The target is a glutaredoxin domain-containing protein.

Target sequence: MPKIIIYTTPTCVYCKMAKAFFKEHSLAYEEKDVASDLEARKTMVEKSGQLGVPVIDIGGQIVVGFDKSALTELSGVK

Starting minibinder: SDEEFEKEVEEVFEEFKKEVKEKGMSLEEQMDYLRKKFPGYRVFQWPLEDGYVDTLVRNKNGKVVVLRLRINQ

All structures and effects on binding described here were computed, not measured.

The first mutant was V64K. The binder's V64 lay against target K42, V45 and E46, and its backbone hydrogen-bonded to E46. Lysine came out behind the starting design in the prediction. No reliable pose emerged, perhaps because a positive charge fitted poorly beside target K42.

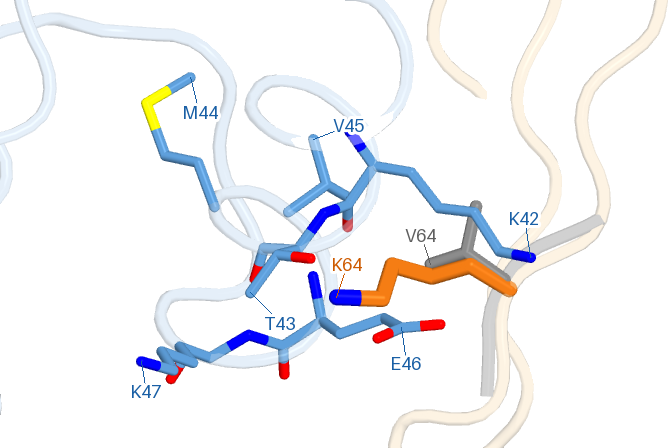
V64K overlaid on the earlier pose, with the old side chain gray, the new one orange and target residues, including K42, V45 and E46, blue. These views use one predicted model apiece and draw its polar contacts as dashes; the text counts only contacts that most of the models share.

W46M replaced a tryptophan that touched target T9, V34, A35, R41 and L51. This mutant underperformed in silico and could not be placed with confidence. Methionine may have given up the ring's broad contact while still needing room for a flexible chain.

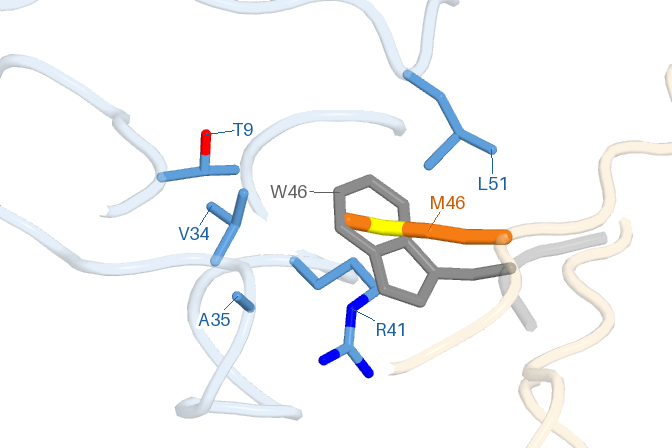
W46M with target T9, V34, A35, R41 and L51.

W46A cut the same wide-reaching tryptophan down to a methyl group. It came out ahead in the prediction and became the baseline. A46 touched only target L51, but binder L48 now reached target A35, and binder D54 and L56 settled against target R41. Possibly alanine, unlike methionine, freed enough space for its neighbours to approach.

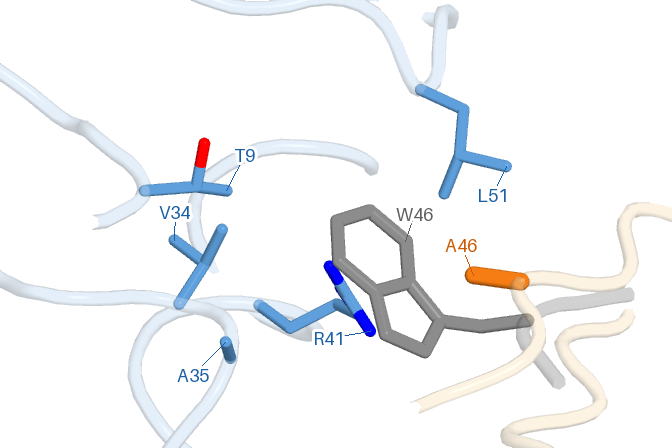
W46A with target T9, V34, A35, R41 and L51.

V64L lengthened the valine facing target K42, V45 and E46. The prediction put it far behind the baseline, with no dependable pose. Since uncharged leucine also lost, valine's compact shape probably mattered here.

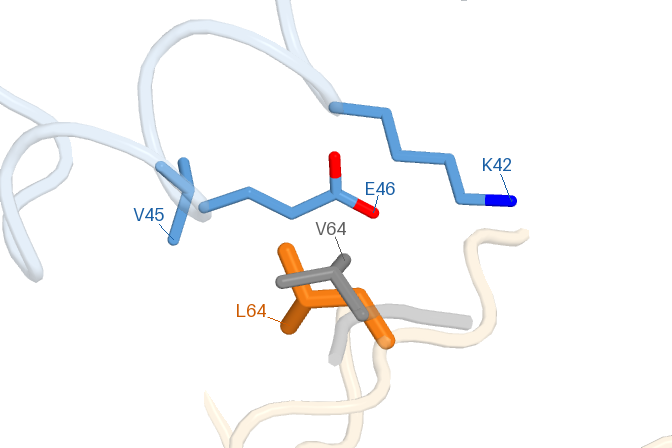
V64L beside target K42, V45 and E46.

Next was F44M+V66A+R70K. F44 had touched target V45, G49 and L51, V66 had touched target L38 and K42, and R70 had no stable partner. The combination outperformed the baseline in silico and was carried forward. M44 kept V45 and L51, A66 kept L38, and K70 stayed free, while binder R58 stopped packing against target V45. These thinner contacts did not explain the gain, and no single edit could be credited.

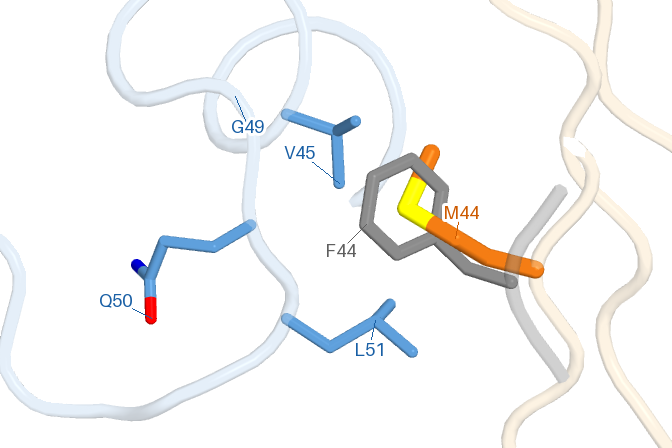
F44M with target V45, G49, Q50 and L51.

R42K+L56F+A66V+R68K spanned the binder's sheet. R42 had hydrogen-bonded to the backbone of target G49, L56 had covered target R41 and V45, and A66 had touched target L38. R68 had also touched L38 while bonding to the backbone of target V34 and A35. This mutant underperformed badly in silico and had no trustworthy pose. Lysine may have failed to reproduce arginine's hydrogen bonds, or the larger hydrophobic residues may have crowded the target helix.

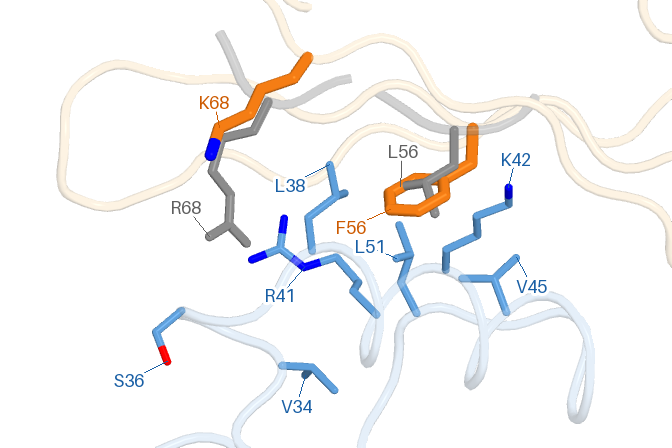
L56F and R68K with target residues including V34, L38, R41 and V45.

R68F changed only the arginine that bonded to target V34 and A35, which also sat near the like charge of target R41. It came out far behind in the prediction, its placement uncertain. A phenyl ring cannot donate hydrogen bonds to backbone carbonyls, and that loss likely outweighed any relief from repulsion.

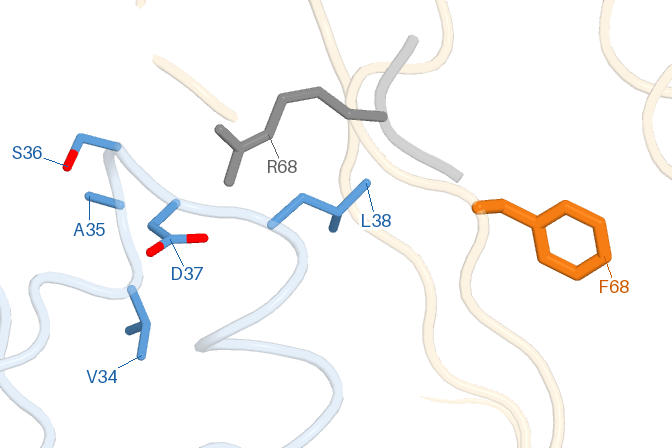
R68F overlaid on the earlier pose, with target V34 through L38.

In M44Y+A46I+R58Q+A66R, M44 had contacted target V45 and L51, A46 target L51, and A66 target L38. R58 had rested on target G49 and bonded to the backbone of target V45. The set fell far behind in the prediction and gave no convincing complex. Extra bulk, glutamine's shorter reach or a new positive charge near target K42 could each have contributed.

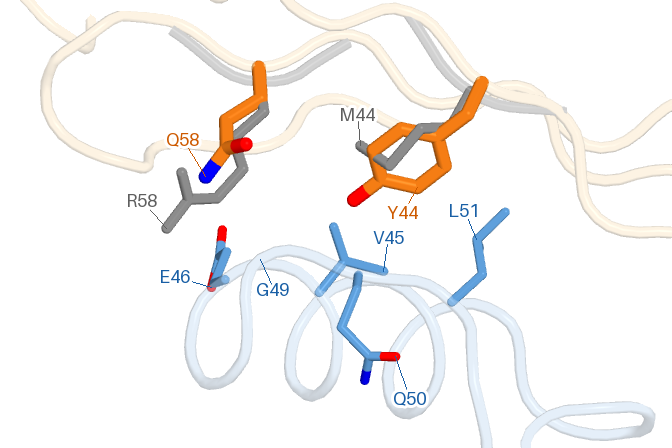
M44Y and R58Q overlaid on the earlier pose, with target V45, E46, G49, Q50 and L51.

F38L+L67K altered a binder loop residue with no lasting target contact and a strand residue that only grazed target L38. The pair outperformed the baseline in silico and replaced it. Neither new side chain added a contact, but binder A46 now reached target R41, and binder R68 gained a hydrogen bond to the backbone of target S36. The benefit may have been indirect, through a small shift in how the sheet sat.

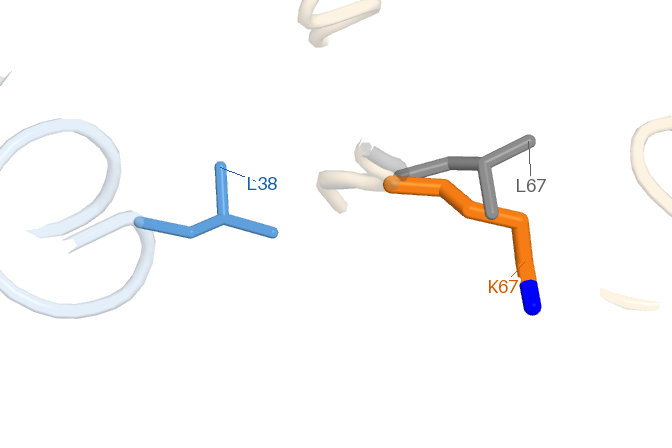
L67K near target L38.

Q45I swapped a glutamine that just brushed target L51. The prediction came out about level, so the baseline stayed. Isoleucine made the same glancing contact, suggesting that this side chain mattered little to the interface.

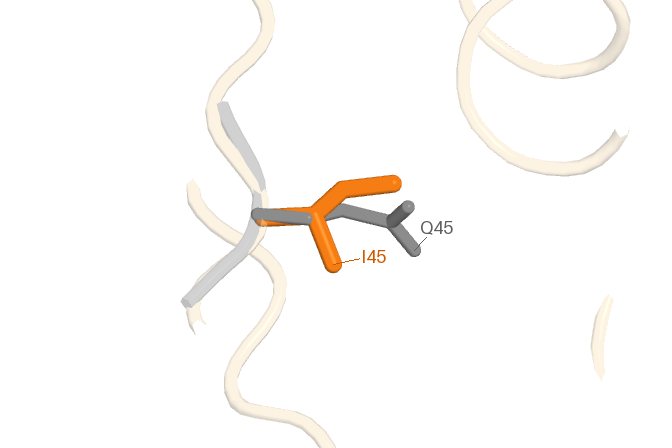
Q45I, with no target residue near enough to draw.

K17E+Q45I+E49P+T55A combined that edit at the margin of target L51 with changes at three positions lacking steady target contacts. Together they came out ahead in the prediction, and all were kept. The edited residues gained no contacts, and the backbone hydrogen bond from binder V64 to target E46 dropped out, so the contacts offered no explanation. Q45I alone had been neutral, which pointed to the other edits or to the combination.

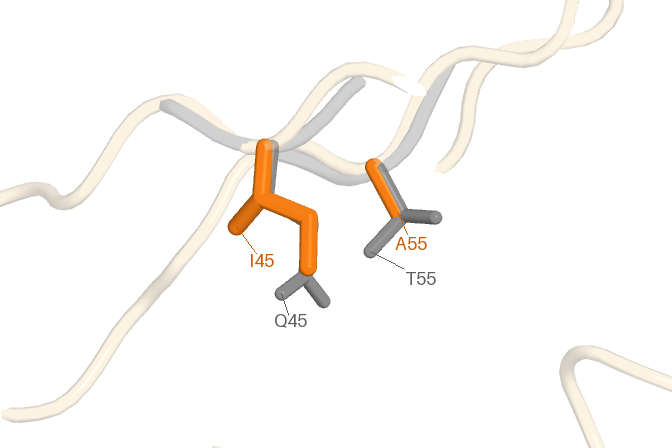
Q45I and T55A, with no target residue within drawing range.

R42N+V64W replaced the arginine bonded to target G49 and the valine against target K42, V45 and E46. In silico, it underperformed by a wide margin. W64 kept those neighbours, but N42 had no stable contact. Binder R58 lost its bonds to the backbone of target V45 and E46, and binder A46 lost target R41, although binder R68 gained a bond to target V34. Asparagine was probably too short, and tryptophan may have displaced R58, but the two effects were not separated.

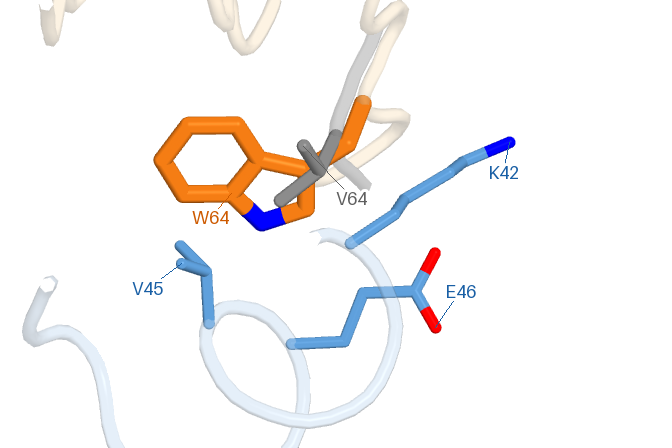
V64W against target K42, V45 and E46.

R58N shortened the arginine that bonded to the backbone of target V45 and E46 and lay over G49. It landed far behind in the prediction, without a reliable pose. Carbonyls at the end of a helix suit a long, positively charged donor, and asparagine likely could not reach them.

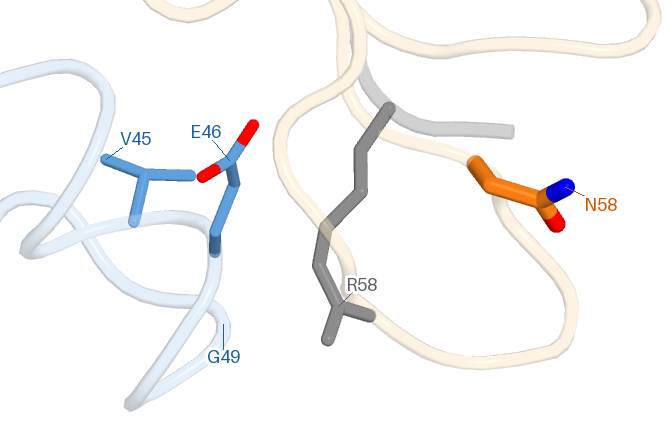
R58N overlaid on the earlier pose, with target V45, E46 and G49.

M44F put the original phenylalanine where methionine touched target V45 and L51. This mutant outperformed the baseline in silico and took its place. The ring kept both contacts and recovered target G49, while binder R58 again packed against target V45. A flat ring plausibly covered the exposed glycine backbone better, so the earlier gain with F44M+V66A+R70K may have come despite the methionine.

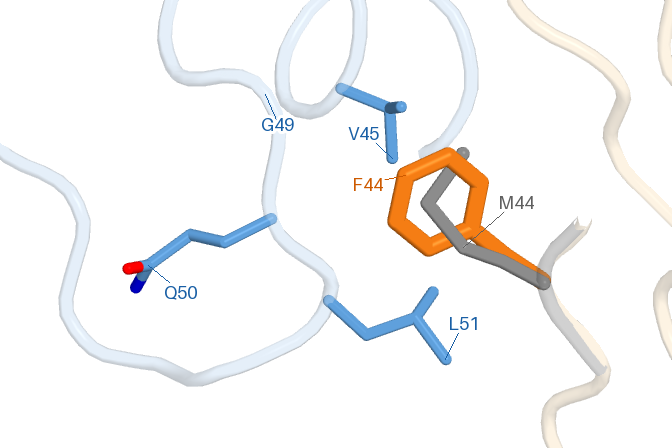
M44F with target V45, G49, Q50 and L51.

D54M replaced an aspartate that touched target L38 and formed a salt bridge with target R41. It underperformed heavily in silico. Methionine still touched both residues, but the salt bridge was gone, as was the bond from binder R68 to target A35. Packing apparently could not substitute for the negative charge, which may also have helped position R68.

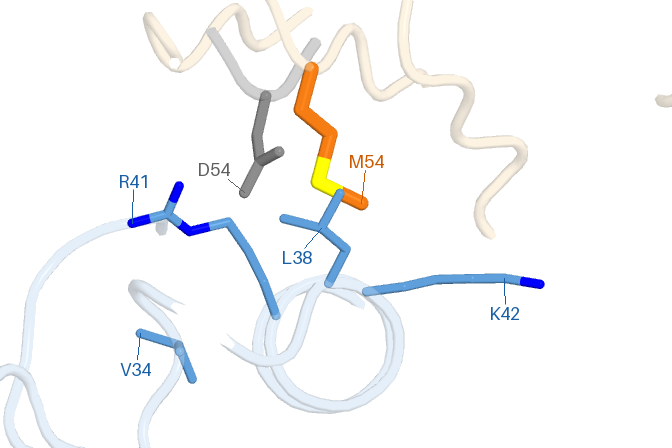
D54M with target V34, L38, R41 and K42.

R68A truncated the arginine lying on target L38 and bonding to the backbone of target A35 and S36. The prediction left it far behind, with no credible pose. Both a small and a large nonpolar replacement had now lost, suggesting that arginine's polar tip was what counted.

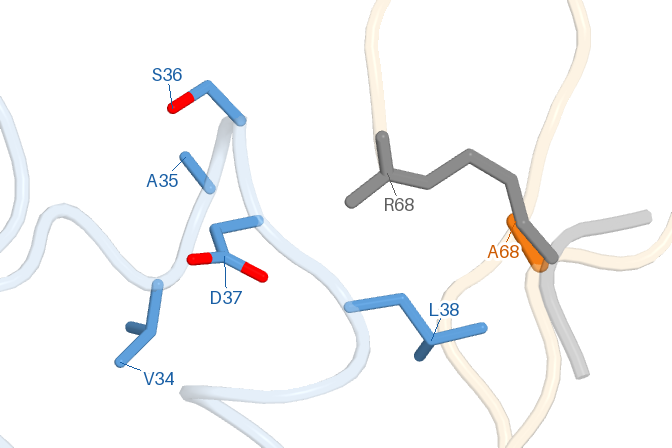
R68A overlaid on the earlier pose, with target V34 through L38.

The best design overall was the baseline reached with M44F, which came out far ahead of the start in the prediction and had a confidently modelled interface. Its net edits were K17E+F38L+Q45I+W46A+E49P+T55A+V66A+L67K+R70K.

Final sequence: SDEEFEKEVEEVFEEFEKEVKEKGMSLEEQMDYLRKKLPGYRVFIAPLPDGYVDALVRNKNGKVVAKRLKINQ

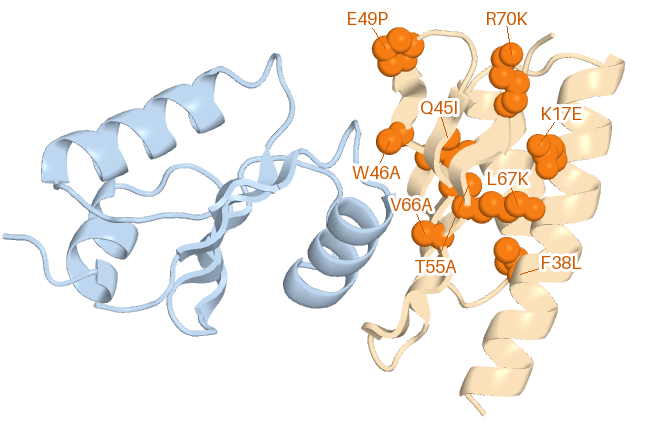
The final complex, with the target pale blue, the binder pale orange and side chains that differ from the start as orange spheres.

Against this target, the predictions favored a binder sheet laid over the helix from L38 to E46, with arginines reaching the backbone at either end. Binder R42 bonded to target G49, R58 to target V45 and E46, and R68 to target A35 and S36. Single edits supported R58 and R68, whereas R42 was changed only in combinations. Between them, the predictions favored an acidic D54 opposite target R41, an aromatic F44 over target V45, G49 and L51, a small A46 and a compact V64. Binder L48, L56 and A66 supplied further nonpolar contact, though none was tested alone.

The predictions disfavored shortening those arginines or making them nonpolar, removing the charge at binder position 54, and putting larger side chains at 46 or 64.